Reshaping a nanobody against an Asp23/Gls24 family protein

The starting design is a 126-residue nanobody that rests its binding loops across two helices and a neighbouring loop of its target, an Asp23/Gls24 family envelope stress response protein from Chloroflexota. Every structure and binding outcome here is computed rather than measured.

Target sequence: MYEESQGTITIATTVLNTIARLTTLSVPGVARMGNNGQLLQTNIGTNVKVIDNKVKADIFIVVRSDVNFYETGQRIQQEVTRSIKEIVGMDVQAINVYIQDVEYPLPEPSTSASE

Starting nanobody: EVQLVESGGGLVQPGGSLRLSCAASGRDSSVTIMAWFRQAPGQEREFVAGITLNNDETLYADSVRGRFTNSRDNSKNTLYLQMNSLRAEDTAVYYCAAMSILRFLLGDLGDDSAYWGQGTLVTVSS

Backbone model:
């Protein structure tokens, strides 16, 4: 096997943030990304870094009120880990999920209010 | 199974507007994003705009950002692309697609990885 490479391949952090964000949005029960103070669209709701060639991600979300919050967080961890491995071939050190808020449905108008 | 039918293409002058529609029928729980792609003659199919189905988050190619707006009517399972300030370079066949976000991120656009409509032609000509 070759020990010398044809150069290096570097995965930009914005790519990893995009994978984490879009994968998180695909999980049922996620209403939207949370606020982590980022201004860049690809980083909204995610902080990703690489440590010893492994990915560590902090993911901030708002969940819907009709789901199990802990199970939703676990599903995000599983799906993001899988997506990073399959798309970029990197191992994951940790996926930390922070549930910042809950989105409630709007109250329905009363049909008996004018009777 | 999901079937996709596009409509709304046509001939328009530069600077004009068109609205494309994509009606989706059928079900597939693995589908989590719908998107528009386009293909000009002699070019590869390229991403234009997308929308995540669980939360309506929109995505745009740099070439269309600010001019095109992706939206969806959840009750009719219909995806829309509002195209404004059209340019000659926007001339293409526009395709609606439905797939998982994983397949979208992998760029795997084969018929066994995504559902595709038949396409609708948009011609921008002075």
């Amino acid at each position: 096997m070759y020990e010398e490479s044809q150069g290096t391949i570097t995965i930009a952090t914005t790519v990893l943030n995009t994978i984490a964000r879009l994968t998180t949005l695909s999980v049922p029960g996620v209403a939207r990304m949370g606020n982590n103070g980022q201004l860049l669209q690809t980083n909204i709701g995610t902080n990703v870094k690489v440590i010893d060639n492994k990915v560590k991600a902090d993911i901030f979300i708002v969940v819907r009120s009709d789901v199990n919050f802990y199970e939703t967080g676990q599903r995000i961890q599983q799906e993001v880990t899988r997506s990073i491995k399959e798309i970029v071939g990197m191992d994951v050190q940790a996926i930390n999920v922070y549930i910042q808020d809950v989105e409630y449905p709007l109250p329905e108008p009363s049909t008996s209010a004018s009777e | 199974e999901v079937q996709l039918v596009e409509s709304g293409g046509g001939l328009v002058q530069p600077g004009g507007s068109l609205r494309l529609s994509c009606a989706a029928s059928g079900r597939d729980s693995s589908v989590t994003i719908m998107a528009w792609f386009r293909q000009a003659p002699g070019q590869e199919r390229e991403f234009v705009a997308g929308i995540t189905l669980n939360n309506d988050e929109t995505l745009y190619a740099d070439s269309v950002r600010g001019r095109f707006t992706n939206s969806r009517d959840n009750s009719k399972n219909t995806l829309y692309l509002q195209m404004n300030s059209l340019r000659a370079e926007d001339t293409a066949v526009y395709y609606c697609a439905a797939m998982s976000i994983l397949r979208f991120l992998l760029g795997d656009l084969g018929d066994d990885s995504a559902y595709w409509g038949q396409g609708t032609l948009v011609t921008v000509s002075s």

Numbering runs sequentially along each chain, with no antibody scheme. In CDR1, Thr32 touches target Ser26. In CDR2, Asn54 and Asn55 hydrogen-bond to the target's backbone, while Glu57 and Leu59 meet target Leu25 and Leu22, respectively. CDR3 spreads Ile101, Leu102, Leu105 and Leu106 over the surface around target Leu22 and Ile87. Each mutant is built from and compared with the reference, meaning the best design so far.

Binder Asn55 lies against target Leu25 and hydrogen-bonds to the backbone of Leu25 and Val30. Does N55Y outperform the reference? No, it is predicted to do far worse. No reliable pose emerges, probably because tyrosine cannot reproduce the small amide's bonding geometry.

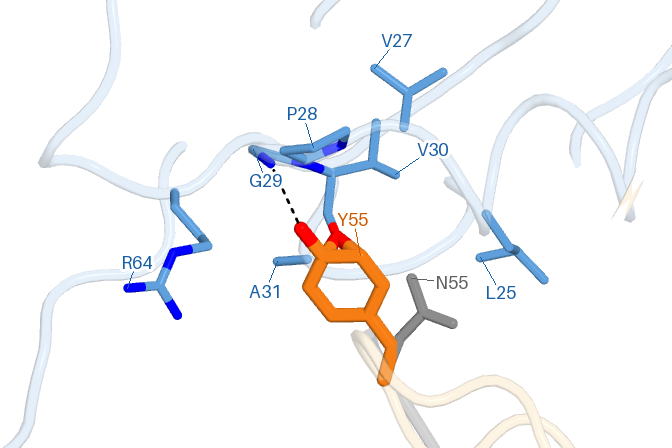
N55Y beside target Leu25 and Val30, with the old side chain gray, the new one orange and target residues blue. Here and below, any dashes link polar atoms that lie close in one sampled model; the discussion ignores those that don't recur across predictions.

Binder Leu105 touches target Leu22 and Ile87. Does binding drop with L105I? Yes, predicted binding drops sharply, and the nanobody's placement becomes uncertain. Isoleucine is similarly hydrophobic but branches closer to the backbone, so shape seems to matter.

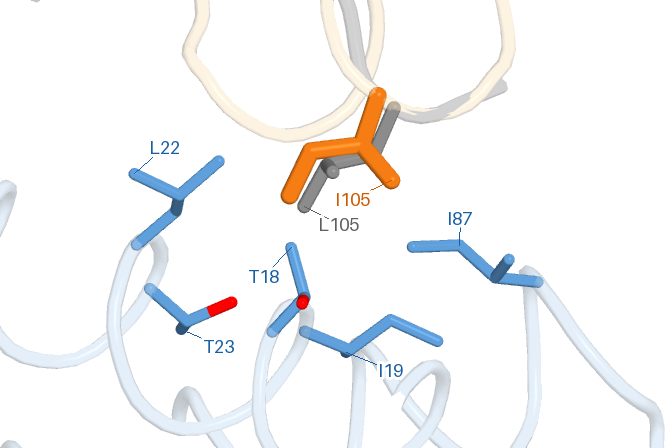
L105I near target Ile19, Leu22 and Ile87.

Binder Glu57 rests on target Leu25. Does binding rise after E57Y? Yes, it is predicted to rise. Tyr57 hydrogen-bonds to target Arg21 and lies against Arg21, Leu22 and Leu25, its ring probably covering the leucines better than a charged side chain can. This mutant becomes the reference.

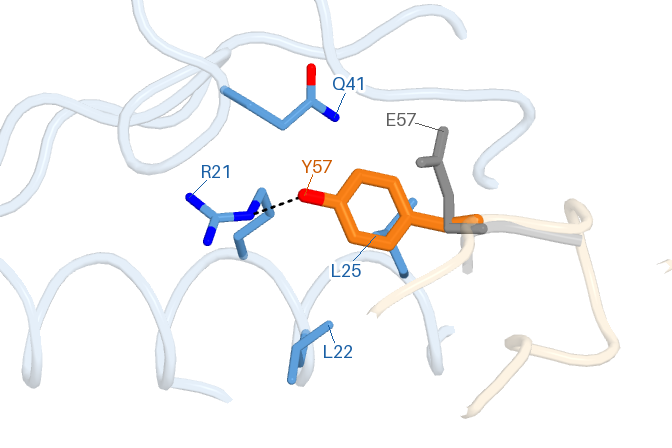
E57Y with target Arg21, Leu22 and Leu25.

Gly110 in CDR3 makes no lasting contact with the target. What's the verdict on G110R? Indifferent, with no real change in computed binding. Arginine finds no steady partner on the target either, which likely explains the result, and glycine stays.

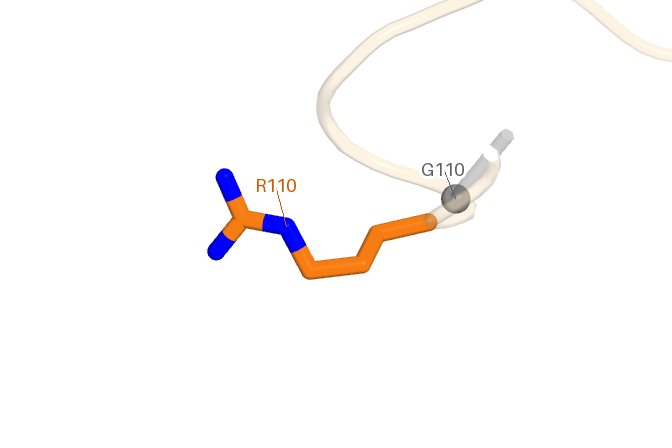
G110R, with no target residue close enough to draw.

In the current reference, binder Leu105 reaches target Ile19 as well as Leu22 and Ile87. Does L105W leave binding intact? No, it severely impairs predicted binding. The mutant has no convincing docked position, suggesting that the bulky indole fits poorly between the helices.

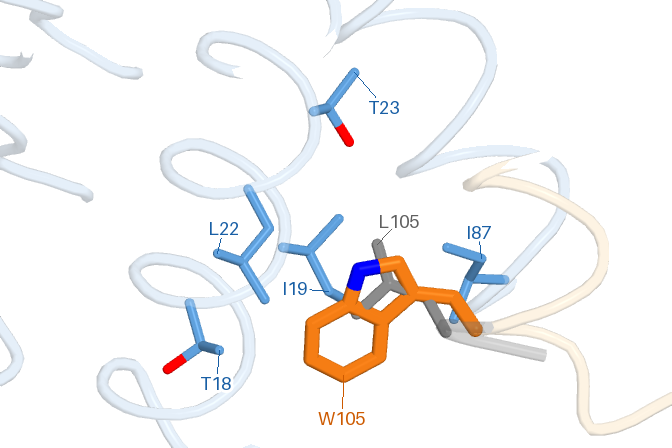
L105W beside target Ile19, Leu22 and Ile87.

Binder Ile101 sits against target Leu22 and Ser26. Does I101L beat the reference? No, it falls far behind in the prediction, and no dependable complex emerges. The two side chains are the same size, so this spot probably depends on isoleucine's particular branching.

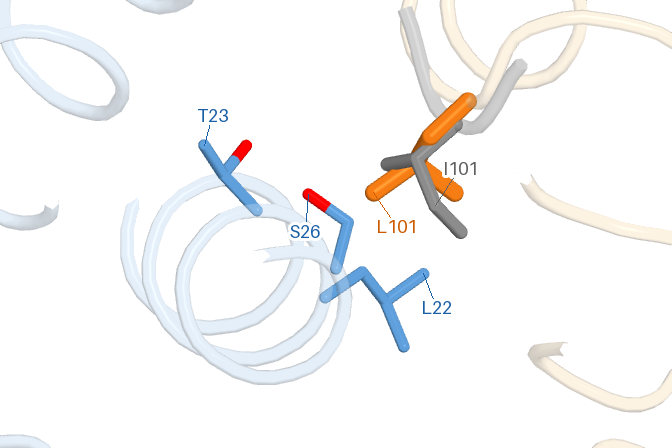
I101L with target Leu22, Thr23 and Ser26.

Phe104 in CDR3 only grazes target Leu22. Does F104D lower binding? Yes, modelled binding falls steeply, leaving the pose in doubt. So faint a contact doesn't explain the loss. The ring may support the loop's shape, or a charge may be unwelcome beside the hydrophobic patch.

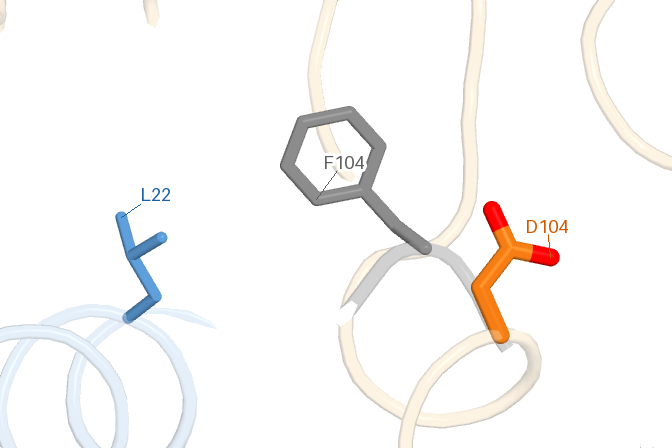
F104D near target Leu22.

With Tyr57 in place, binder Leu105 contacts target Ile19, Leu22 and Ile87. Does binding rise when L105I is made in this background? No, it is predicted to fall. Ile105 touches the same residues, so the contacts don't account for the decline, though a less comfortable fit could.

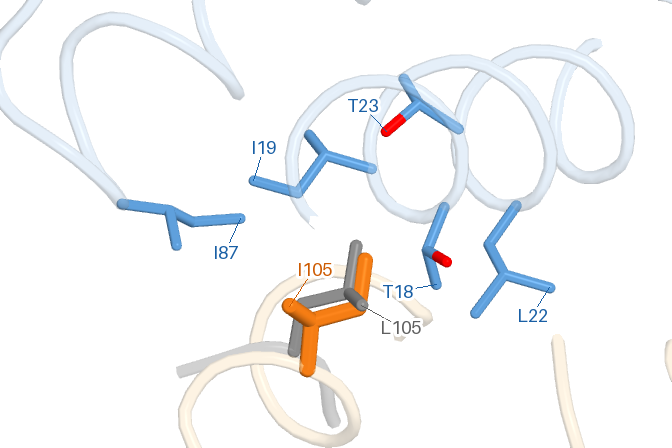
L105I among target Thr18, Ile19, Leu22, Thr23 and Ile87.

Binder Asn55 still bonds to the backbone of target Leu25 and Val30. How does N55W fare? Unfavorably, with much weaker binding expected. The nanobody cannot be placed with confidence. As with tyrosine, a large ring seems a poor substitute for a compact amide.

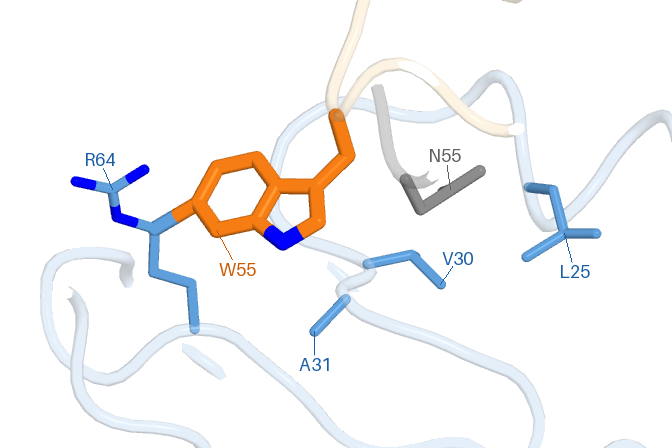
N55W near target Leu25, Val30, Ala31 and Arg64.

Binder Thr32 leans on target Ser26. Does T32F preserve binding? No, computed binding suffers badly. Phe32 still meets Ser26, so no lost partner explains it. The ring may simply be too large to sit well against that small polar residue.

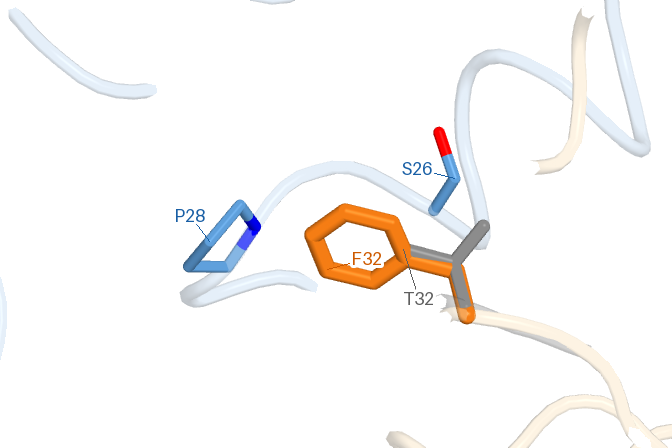
T32F with target Ser26 and Pro28.

The replacement I101Y puts an aromatic ring where binder Ile101 meets target Leu22 and Ser26. Does it outperform the reference? No, it is predicted to underperform by a wide margin, with no trustworthy pose. Together with the leucine result, this suggests a site that is selective about shape.

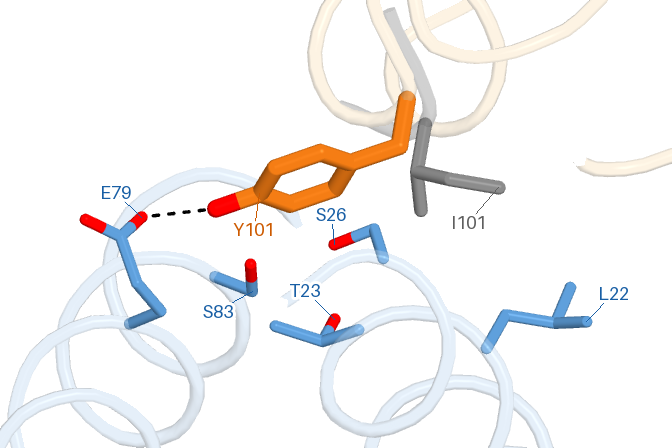
I101Y near target Leu22, Ser26 and Ser83.

Binder Tyr57 hydrogen-bonds to target Arg21 and covers Leu22 and Leu25. Does binding drop with Y57D? Yes, it drops in the prediction. Asp57 forms a salt bridge with Arg21 and keeps Leu25 but loses Leu22. Elsewhere, binder Thr52 settles against target Leu25, and binder Phe104 against target Leu22. These gains apparently don't repay the loss of the ring's broad packing.

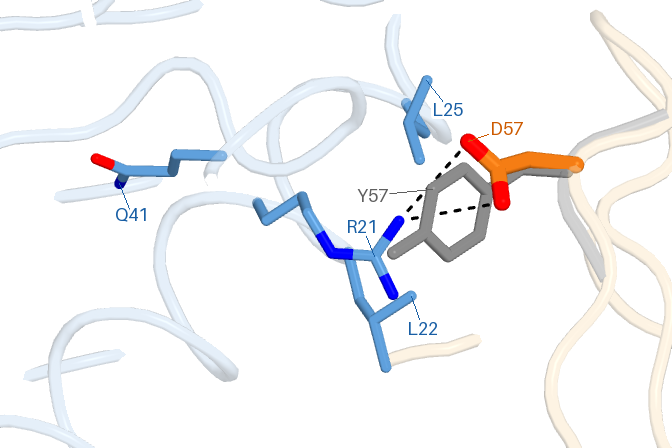
Y57D beside target Arg21, Leu22 and Leu25.

N55Q adds one carbon to the binder side chain that bonds to the backbone of target Leu25 and Val30. Does binding rise? No, predicted binding falls a long way. Gln55 keeps those bonds and the packing against Leu25, so the contacts offer no explanation. Perhaps the longer chain must strain to make them.

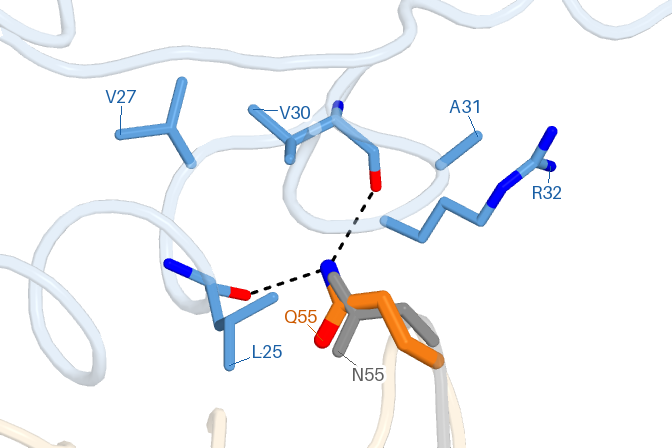
N55Q with target Leu25, Val27 and Val30.

Thr52 in CDR2 just brushes target Leu25. What's the verdict on T52I? Favorable, with stronger binding predicted. Ile52 nestles against target Leu22, Leu25 and Ser26, plausibly filling hydrophobic space that threonine leaves open. Nearby, binder Asn54 trades its backbone bond at target Ser26 for bonds at Leu25, Val27 and Val30. Binder Asn55 stops packing against target Leu25, as does binder Tyr57 against target Arg21. This mutant, carrying E57Y and T52I, becomes the reference.

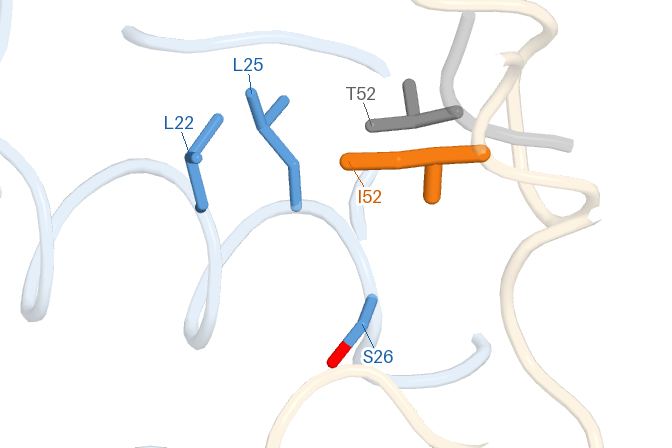
T52I beside target Leu22, Leu25 and Ser26.

Binder Leu102 lies along a target helix, touching its Ser83, Glu86 and Ile87. Does L102W leave binding intact? No, it weakens modelled binding. Trp102 keeps Glu86 and Ile87 but loses Ser83, suggesting that the larger ring sits less snugly.

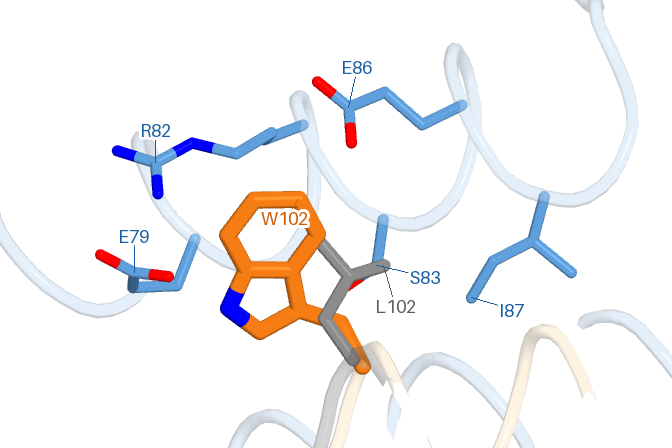
L102W with target Ser83, Glu86 and Ile87.

Binder Ile52 contacts target Leu22, Leu25 and Ser26. Does I52N improve on the reference? No, it is predicted to be far worse, and its binding position is unresolved. A polar amide likely suits the leucines poorly, consistent with isoleucine's advantage over threonine.

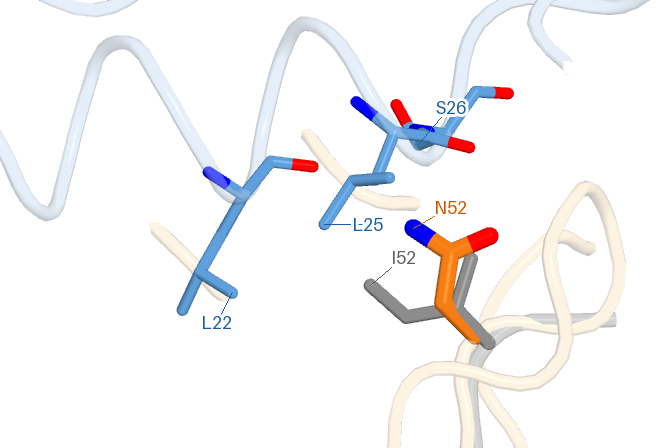
I52N laid onto the earlier design's pose, with target Leu22, Leu25 and Ser26.

Binder Tyr57 now rests on target Leu22 and Leu25. Does Y57G reduce binding? Yes, computed binding declines. Glycine has no side chain and makes no steady target contact, supporting the idea that the ring earns its place by covering these leucines.

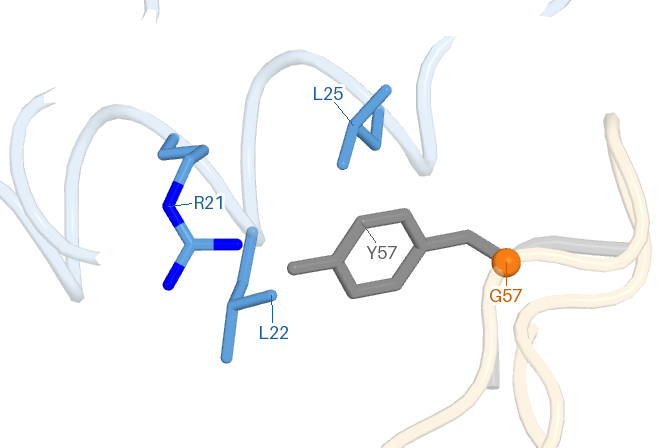
Y57G near target Arg21, Leu22 and Leu25.

The best design overall carries T52I and E57Y, both in CDR2. It is predicted to bind far better than the starting nanobody, and its interface is modelled with confidence.

Final nanobody: EVQLVESGGGLVQPGGSLRLSCAASGRDSSVTIMAWFRQAPGQEREFVAGIILNNDYTLYADSVRGRFTNSRDNSKNTLYLQMNSLRAEDTAVYYCAAMSILRFLLGDLGDDSAYWGQGTLVTVSS

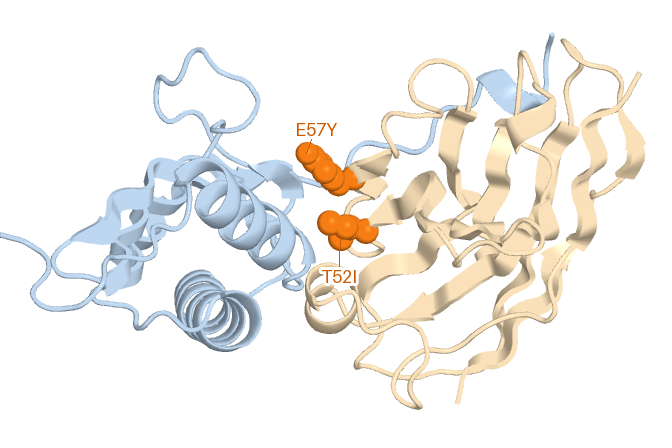
The final complex, with the target pale blue, the binder pale orange and the T52I and E57Y side chains as orange spheres.

Against this target, the predictions favor well-fitted hydrophobic cover for its Leu22, Leu25 and Ile87. In CDR2, that means isoleucine at 52 and tyrosine at 57, alongside Leu59. In CDR3, it means Ile101 against target Leu22 and Ser26, with Leu102, Leu105 and Leu106 around target Ile87. Short amides supply the polar contacts: binder Asn54 and Asn55 bond to the target backbone between Leu25 and Val30, and Asn54 also reaches target Arg64. Binder positions 54, 59 and 106 are never varied, so their preferences remain open.

The predictions also favor keeping the binder's small Thr32 and aromatic Phe104. They disfavor large rings at binder positions 32, 55, 101, 102 and 105, asparagine at 52, and an acid or glycine at 57. Even glutamine at 55, or exchanging leucine and isoleucine at 101 or 105, costs predicted binding, so a side chain here appears to need a matching shape as well as suitable chemistry.